Side-chain replacements in a nanobody against Peptidase M15

The starting design is a nanobody (VHH) modelled against Peptidase M15 from Synergistaceae, possibly a single domain of it. Every structure and binding outcome here is computed, not measured.

Target sequence: MRLNDFQITPNFNLREFQCPCCHAVVLHRRLAAAMQRLRGLCACPLVVTSGYRCAPHNAAVGGAANSFHRRGLAADVAVPAGSQSLFREMAKEAGFARTIAYPERSFVHLEVSDE

Starting nanobody: QVQLQESGGGVVGPGGSLRLACAFSGRTSSILVVAWFRQTPGEERDFVAAIRWSGSSTSYGDFVEGRFTITRDNAKNTVNLQMNFLKPEDTADYYCAAIAYDSSGVLERYWGQGTQVTVSS

The predicted pose of the binder on its target:
Amino acid sequence: MRLNDFQITPNFNLREFQCPCCHAVVLHRRLAAAMQRLRGLCACPLVVTSGYRCAPHNAAVGGAANSFHRRGLAADVAVPAGSQSLFREMAKEAGFARTIAYPERSFVHLEVSDE
Amino acid sequence: QVQLQESGGGVVGPGGSLRLACAFSGRTSSILVVAWFRQTPGEERDFVAAIRWSGSSTSYGDFVEGRFTITRDNAKNTVNLQMNFLKPEDTADYYCAAIAYDSSGVLERYWGQGTQVTVSS
């Protein structure tokens, strides 16, 4: 909980990426860098709704066993449905390899490559 | 890999000062952030202060209330925590940690052994 309460990039605190059930965190440098670039492109605060997921939490939310959230390579960001198309264009510019829109749940899933 | 050693702990009266140092050796080029944490028995470690390895920014836990200062000394390859106006509730084991990406690019936390700070009458 407080163990992760510090800035890992200029605009992101490490705690924003922690698992909500156990507060553990796994974070890959490519995800951190891409999130920071995306923050710069959007010029507004980003709300991370899901970062790292521990094995029990990932299973509980229906995540795949090999989910990139398990590896610190994925983040879900709150984005209103009407803004998701533009947001995904900015995410591609920031270097995310894959994005998935969830307009009815008002978030976008972002992944960086595992290479 | 990075290796860390804390020093500077001890016993001091209320209102006193101590200066902790964290010395780094081994593979220091991958360090992103250095942080100080503290722990009392039976509790989780609490964030005290952090400095980016570049020296560009610092942050502090709320309970610090302006009393502590974290700095980096490039010449000595150390990070220091100046602690002023110490209170009995500051009594704890103090740990430095290097936050660095490992060879796979995953963020890891490398801990020192700790140094005890005791604030007592």
């Amino acid at each position: 909980m407080r163990l992760n309460d510090f800035q890992i990039t200029p605009n992101f605190n490490l705690r924003e990426f922690q698992c909500p059930c156990c507060h553990a965190v796994v974070l890959h440098r490519r995800l951190a860098a891409a999130m920071q670039r995306l923050r710069g492109l959007c010029a507004c605060p980003l709300v991370v709704t899901s970062g790292y997921r521990c094995a029990p939490h990932n299973a509980a939310v229906g995540g795949a066993a090999n989910s990139f959230h398990r590896r610190g390579l994925a983040a879900d960001v709150a984005v209103p449905a009407g803004s998701q198309s533009l947001f995904r264009e900015m995410a591609k510019e920031a270097g995310f390899a894959r994005t998935i829109a969830y307009p009815e749940r008002s978030f976008v899933h972002l992944e960086v490559s595992d290479e | 890999q990075v290796q860390l050693q804390e020093s500077g702990g001890g016993v001091v009266g209320p209102g006193g000062s101590l200066r902790l140092a964290c010395a780094f050796s081994g593979r220091t080029s991958s360090i992103l952030v250095v942080a100080w944490f503290r722990q009392t028995p039976g509790e989780e470690r609490d964030f005290v202060a952090a400095i980016r390895w570049s020296g560009s920014s610092t942050s502090y836990g709320d309970f610090v209330e302006g009393r502590f200062t974290i700095t980096r000394d490039n010449a000595k390859n150390t990070v220091n925590l100046q602690m002023n106006f110490l209170k009995p509730e500051d009594t704890a084991d103090y740990y430095c940690a290097a936050i660095a990406y490992d060879s796979s690019g995953v963020l890891e936390r490398y801990w020192g052994q700790g140094t005890q700070v005791t604030v007592s009458s």

Numbering runs sequentially along each chain, not by an antibody scheme. The nanobody's CDR3 (its third binding loop) lies along target Leu27, His28 and Arg29, forming backbone hydrogen bonds. Binder Val33, Phe47 and Ile99 meet target Phe6, while Phe37, Arg109 and Trp111 meet target Leu3. Replacements are always in the binder, and each mutant is made from and compared with the incumbent, the best design so far.

What follows from changing tyrosine 101 to arginine and aspartate 102 to asparagine? Both CDR3 residues contact target Arg29, the latter through its backbone.

Result: Predicted binding is sharply reduced, and no reliable pose emerges. Added positive charge beside Arg29 may be repulsive.

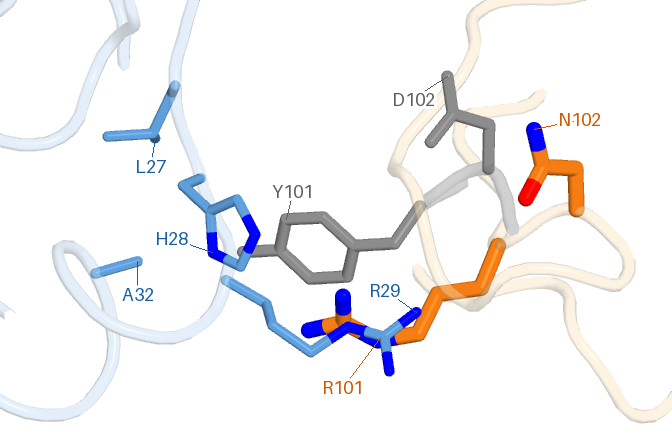
Arg101 and Asn102 overlaid on the earlier pose near target Arg29, with old side chains gray, new ones orange and target residues blue. Throughout, dashed lines are the polar contacts of just the one model drawn; the text goes by what most predictions agree on, which may be fewer bonds.

What about tyrosine 101 to glutamine, leucine 107 to proline and arginine 109 to glutamate? In CDR3, they touch target Arg29, Ile8/Leu14/Leu27 and Leu3/Asn4, respectively.

Result: The mutant ranks far lower, without a dependable pose. Proline cannot donate a backbone hydrogen bond, which may break the pairing with target Leu27.

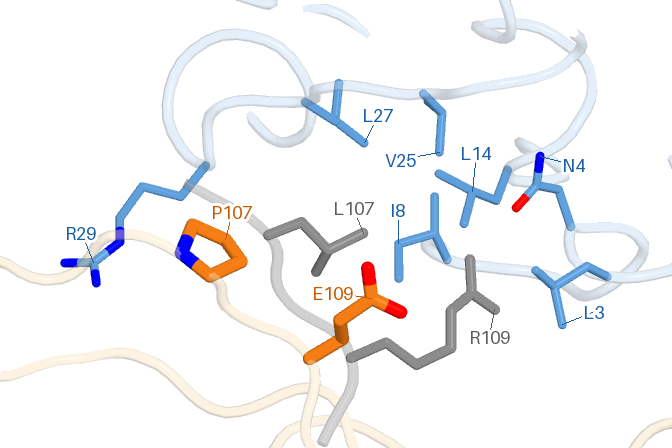
Pro107 and Glu109 overlaid on the earlier pose near target Leu3, Asn4 and Leu27.

How do leucine 32 to isoleucine, tyrosine 101 to tryptophan and glycine 105 to aspartate fare? Leu32 in CDR1 touches target Ile8, Tyr101 rests on target Arg29, and Gly105 bonds to that arginine's backbone.

Result: Predicted affinity rises, and this becomes the incumbent. Ile32 keeps its contact, Trp101 spans target Leu27, His28, Arg29 and Ala32, and Asp105 adds a salt bridge to Arg29. Broader coverage and complementary charge may both contribute.

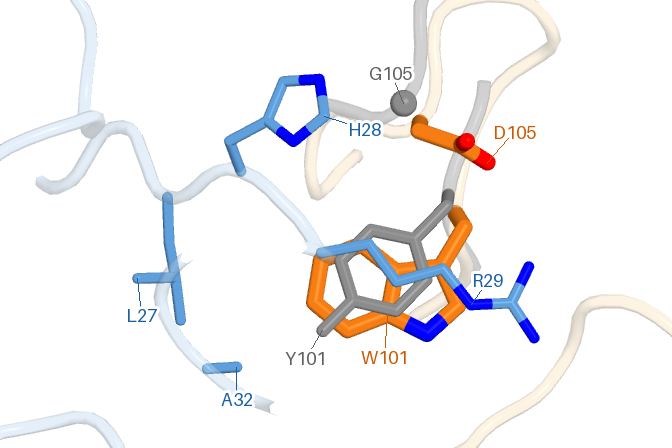
Trp101 and Asp105 with target Leu27, His28, Arg29 and Ala32.

What do isoleucine 32 to methionine and serine 104 to tyrosine do? Ile32 touches target Ile8, and the backbone of Ser104 bonds to target His28.

Result: This pair ranks lower. Both interactions persist, so the contacts leave the decline unexplained.

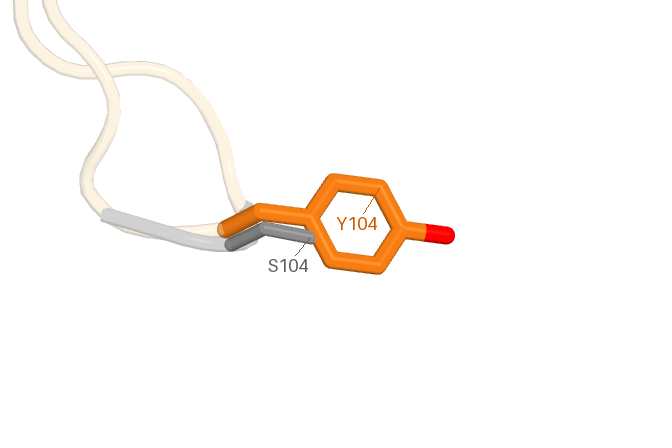
Tyr104, with no target residue near enough to draw.

What of valine 106 to phenylalanine with leucine 107 to isoleucine? Val106 grazes target Val26, Leu27 and His28, while Leu107 sits against target Leu14 and Leu27.

Result: Predicted binding is improved, and both are kept. Phe106 settles against the residues valine only grazed, probably burying more surface, and Ile107 preserves leucine's contacts. Binder Ala35, Phe37 and Ala50 also reach target Phe6.

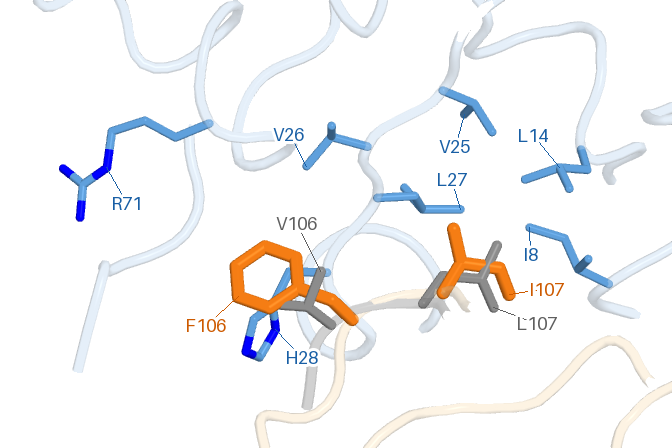
Phe106 and Ile107 with target Leu14, Val26, Leu27 and His28.

How does isoleucine 99 to tyrosine fare with arginine 109 to isoleucine? Ile99 touches target Phe6, and Arg109 hydrogen-bonds to target Leu3 and Asn4.

Result: The pair is predicted to be tolerated, and the incumbent stays. Tyr99 adds target Leu14 and Leu3, bonding to the latter's backbone, while Ile109 touches Leu3 without hydrogen bonds. Gains and losses may cancel.

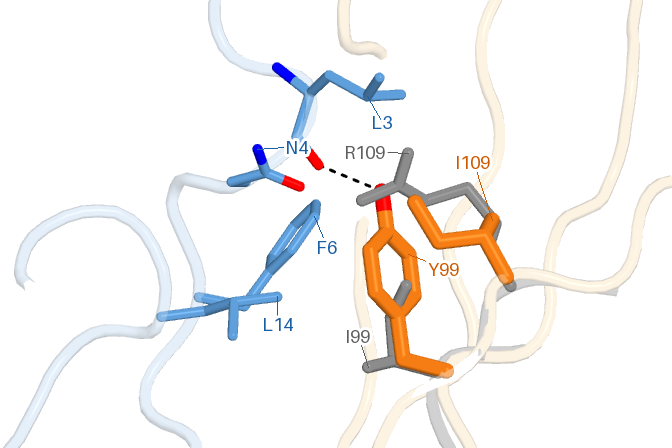
Tyr99 and Ile109 with target Leu3, Asn4, Phe6 and Leu14.

And isoleucine 107 to tyrosine with arginine 109 to leucine? Ile107 nestles against target Leu14 and Leu27, and Arg109 engages target Leu3 and Asn4.

Result: Predicted affinity falls steeply. Tyr107 keeps the backbone bond to Leu27 but no longer rests against it, and Leu109 makes no lasting contact. The ring may be too bulky here.

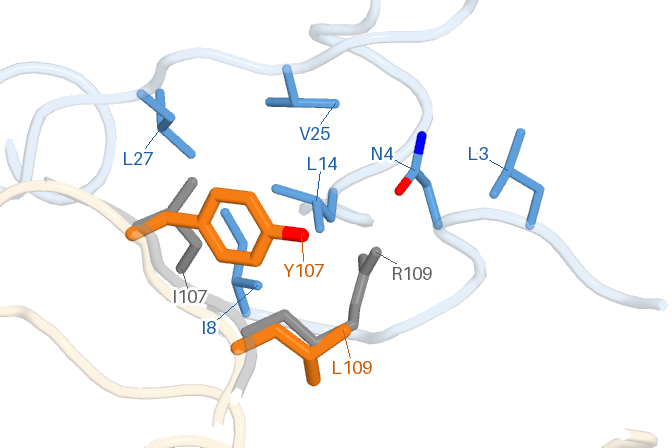
Tyr107 and Leu109 with target Leu3, Leu14 and Leu27.

What comes of arginine 52 to tryptophan and phenylalanine 106 to tyrosine? Arg52 in CDR2 bonds to the backbone of target Gln7, and Phe106 covers target Val26 through His28.

Result: The mutant ranks higher and becomes the incumbent. Trp52 keeps the Gln7 bond and adds contact with target Phe6, while Tyr106 adds a hydrogen bond to the backbone of target Arg71. Either addition could explain the gain.

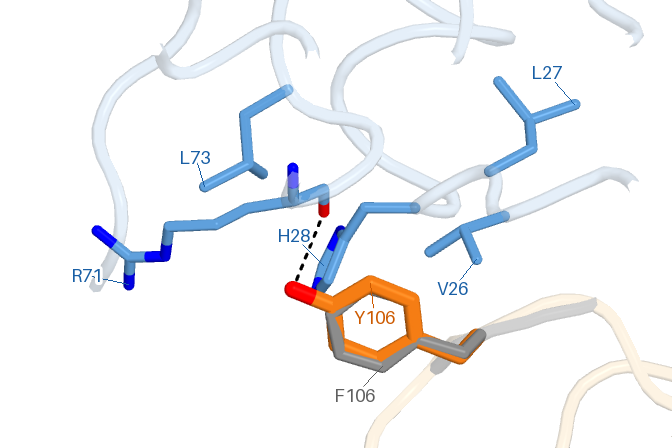
Tyr106 with target Val26, Leu27, His28 and Arg71.

What happens with isoleucine 99 to leucine and tyrosine 106 to serine? Ile99 meets target Phe6, and Tyr106 covers target Val26 through His28 and bonds to Arg71.

Result: Predicted binding is essentially unchanged, so neither is kept. Ser106 only brushes the target, but Leu99 extends to target Leu3 and Leu14, perhaps compensating.

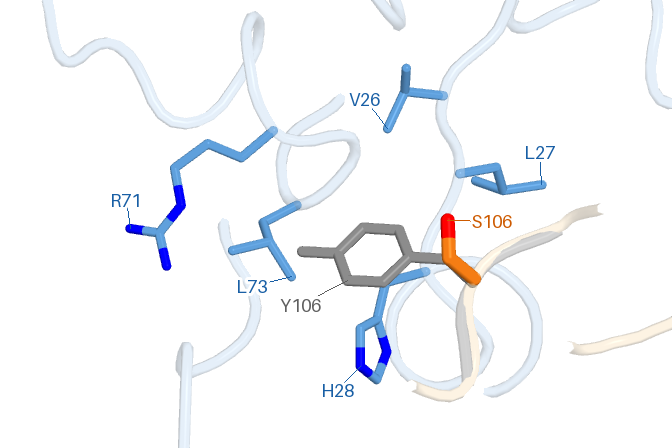
Ser106 with target Val26, Leu27, His28 and Arg71.

How about aspartate 105 to tyrosine and isoleucine 107 to phenylalanine? Asp105 forms the salt bridge with target Arg29, and Ile107 touches target Leu14 and Leu27.

Result: The pair is predicted to be very damaging. The salt bridge disappears, Phe107 additionally reaches target Val25, and binder Ile32 loses target Ile8. Crowding by the rings is plausible.

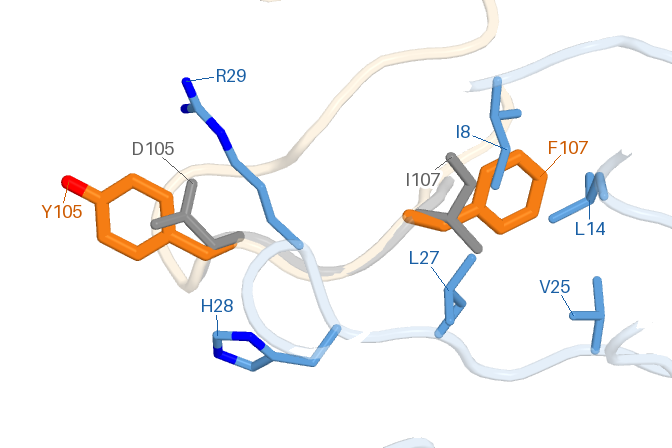
Tyr105 and Phe107 with target Leu14, Val25, Leu27 and Arg29.

Where does isoleucine 107 to valine with arginine 109 to glutamine rank? The old residues touch target Leu14/Leu27 and Leu3/Asn4, respectively.

Result: It ranks about level, leaving the incumbent in place. Val107 retains isoleucine's contacts, and Gln109 bonds to the backbone of target Met1 and Leu3. A smaller branched side chain apparently suffices at 107.

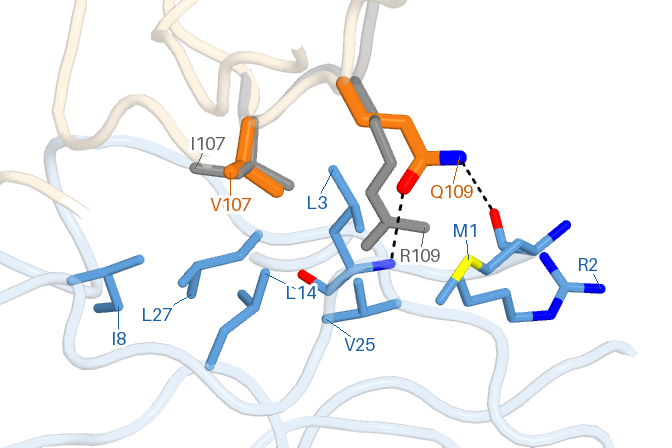
Val107 and Gln109 with target Met1, Leu3, Leu14 and Leu27.

What follows from isoleucine 32 to serine and tyrosine 106 to leucine? Ile32 rests on target Ile8, and Tyr106 spans target Val26 through His28 and Arg71.

Result: Predicted binding is greatly reduced. Ser32 hardly reaches Ile8, Leu106 retains only His28, and binder Ala35 and Trp52 lose target Phe6. Weakening several hydrophobic contacts together is the likely cost.

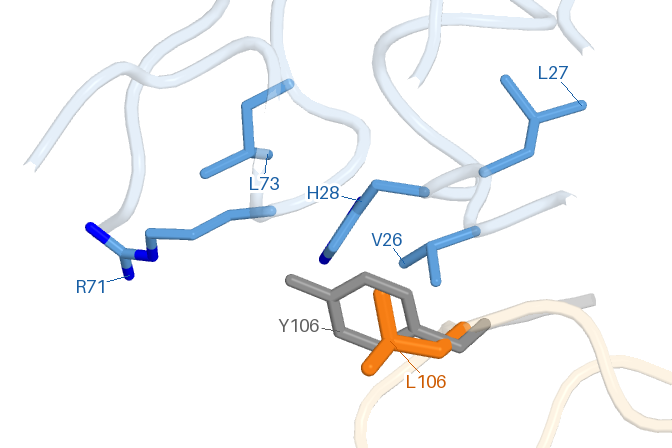
Leu106 with target Val26, Leu27, His28 and Arg71.

What about valine 33 to isoleucine, alanine 50 to proline and tyrosine 106 to alanine? Val33 in CDR1 and Ala50 in CDR2 touch target Phe6, while Tyr106 covers target Val26 through His28.

Result: This mutant ranks far lower. Ile33 keeps Phe6, but Pro50 and binder Trp52 lose it, and Ala106 only skims target Leu27. Since serine was tolerated at 106 alongside Leu99, disruption around Phe6 may matter more.

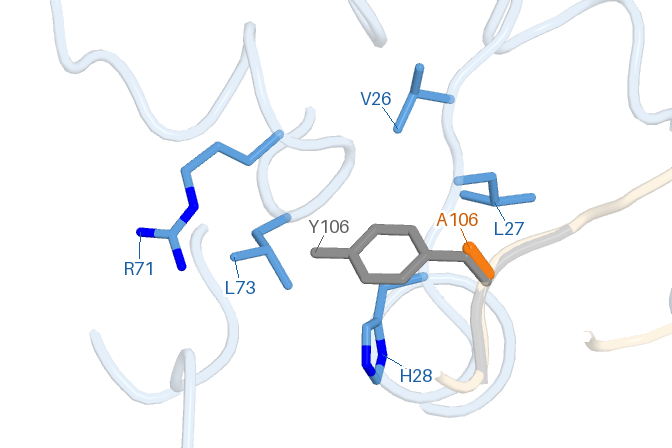
Ala106 with target Val26, Leu27, His28 and Arg71.

How do tryptophan 52 to threonine and tryptophan 101 to leucine fare? Trp52 contacts target Phe6 and Gln7, and Trp101 spans target Leu27 through Arg29 and Ala32.

Result: Predicted affinity falls sharply and the pose shifts. Thr52 has no stable contact, and Leu101 keeps only Arg29. The smaller side chains probably cannot replace the broad rings.

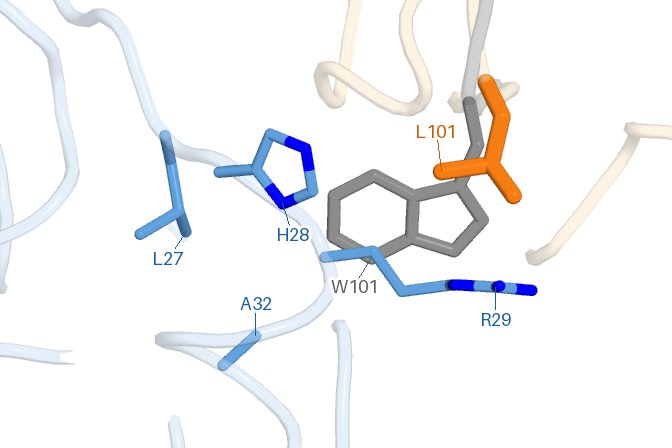
Leu101 with target Leu27, His28, Arg29 and Ala32.

What of isoleucine 99 to arginine and tryptophan 101 to arginine? Ile99 lies against target Phe6, and Trp101 covers the patch around target Arg29.

Result: These are predicted to be severely damaging, with no trustworthy pose. Positive charges probably suit neither hydrophobic Phe6 nor positive Arg29.

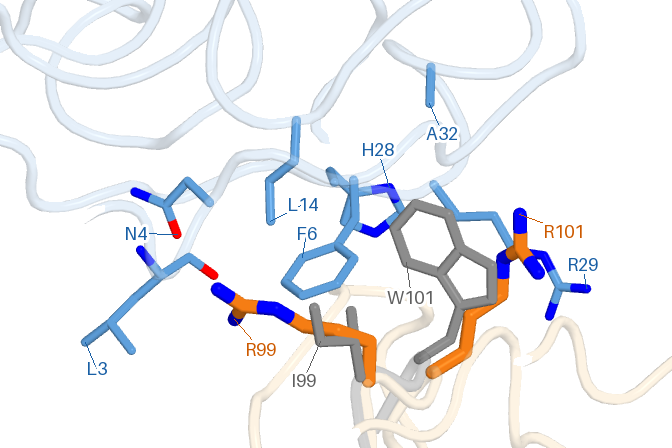
Arg99 and Arg101 overlaid on the earlier pose near target Phe6 and Arg29.

And aspartate 105 to leucine with isoleucine 107 to tyrosine? Asp105 pairs with target Arg29, and Ile107 contacts target Leu14 and Leu27.

Result: The mutant ranks much lower. The salt bridge goes, and Tyr107 trades Leu14 for target Ile8. Every mutant with an aromatic residue at 107 has fared badly, suggesting limited room.

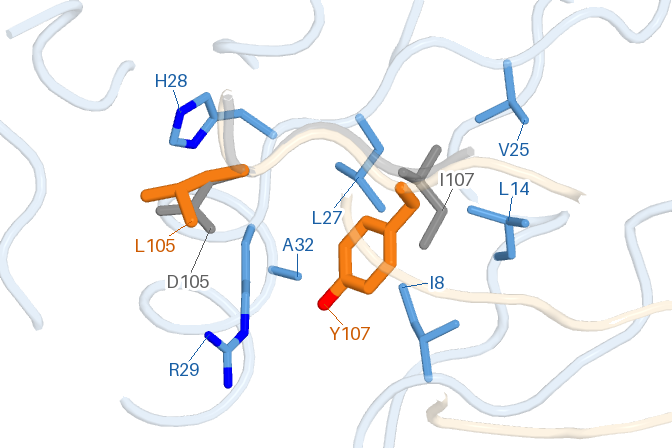
Leu105 and Tyr107 with target Ile8, Leu14, Leu27 and Arg29.

What results from tryptophan 52 to tyrosine, tryptophan 101 to glutamine and tyrosine 106 to threonine? These rings cover target Phe6, the Arg29 patch and Val26 through His28, respectively.

Result: Predicted binding is heavily reduced, and the pose is unresolved. Shrinking all three probably sacrifices too much buried surface.

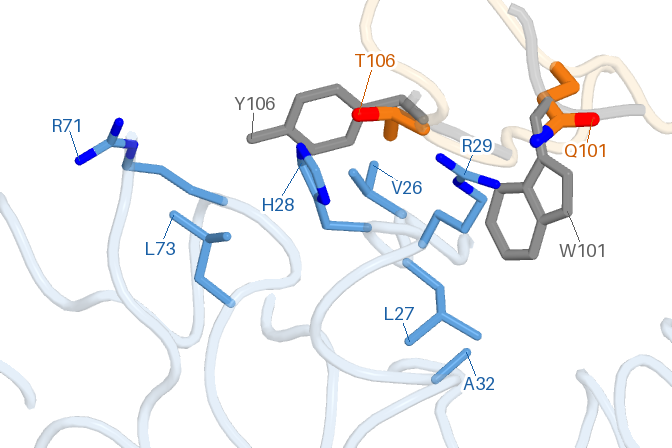
Gln101 and Thr106 overlaid on the earlier pose near target Val26, His28 and Arg29.

How do aspartate 105 to alanine, tyrosine 106 to phenylalanine and arginine 109 to histidine compare? Their side chains bond to target Arg29, Arg71 and Leu3/Asn4, respectively.

Result: The combination is predicted to be tolerated but does not displace the incumbent. Ala105 keeps its backbone bond, Phe106 its nonpolar contacts and His109 the hydrogen bonds. The lost salt bridge and Arg71 bond therefore seem dispensable.

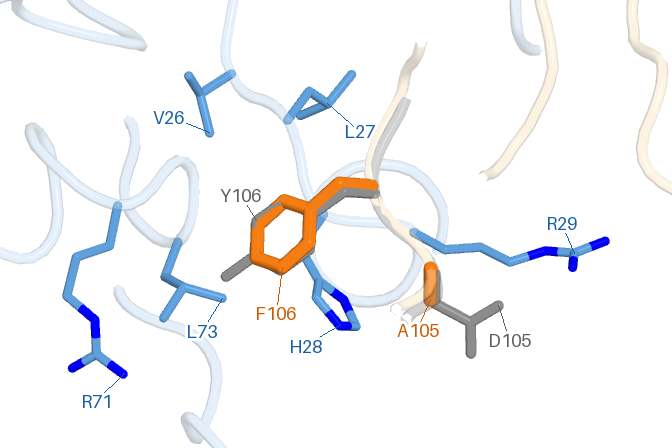
Ala105 and Phe106 with target His28, Arg29 and Arg71.

What happens with valine 33 to lysine and tryptophan 101 to tyrosine? Val33 touches target Phe6, and Trp101 spans the Arg29 patch.

Result: Predicted affinity falls a long way. Lys33 merely grazes target Gln7, Tyr101 keeps only Arg29, and binder Phe47, Ala50 and Trp52 lose Phe6. Lysine's charge probably unsettles that hydrophobic cluster, though the smaller ring may contribute.

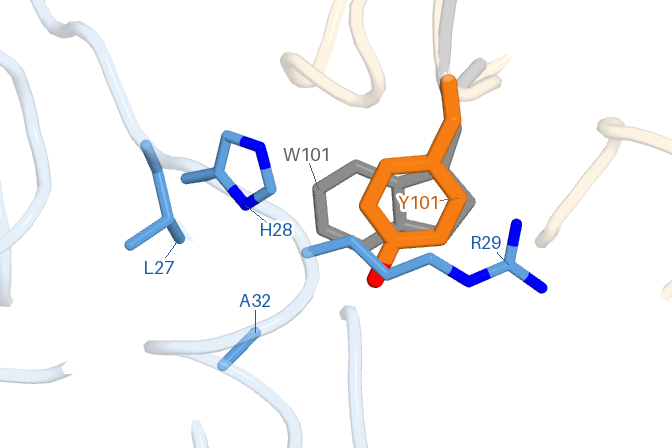
Tyr101 with target Leu27, His28, Arg29 and Ala32.

The best design overall carries Ile32, Trp52, Trp101, Asp105, Tyr106 and Ile107. It ranks far higher than the start, with a confidently predicted interface.

Final nanobody: QVQLQESGGGVVGPGGSLRLACAFSGRTSSIIVVAWFRQTPGEERDFVAAIWWSGSSTSYGDFVEGRFTITRDNAKNTVNLQMNFLKPEDTADYYCAAIAWDSSDYIERYWGQGTQVTVSS

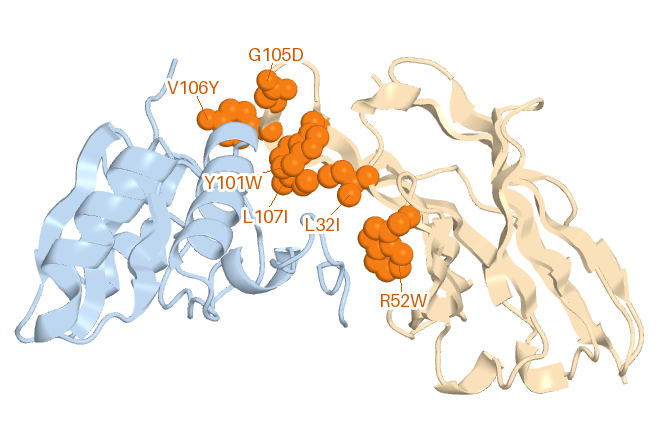
The final complex, target pale blue and binder pale orange, with side chains changed from the start as orange spheres.

The predictions favor a binder that surrounds target Phe6 with nonpolar side chains at 33, 35, 37, 47, 50 and 99, joined by tryptophan at 52, and that places isoleucine at 32 against target Ile8. Along target Val26 through Arg29, they favor preserved backbone pairing, tryptophan at 101, aspartate or alanine at 105, and preferably an aromatic ring at 106. Position 107 suits isoleucine, leucine or valine against target Leu14 and Leu27, while 109, beside target Leu3, accepts several chemistries.

The predictions disfavor positive charge at 33, 99 or 101, proline at 50 or 107, aromatic rings at 107, and shrinking the tryptophans. Because replacements always came in combination, each single-position preference remains an inference.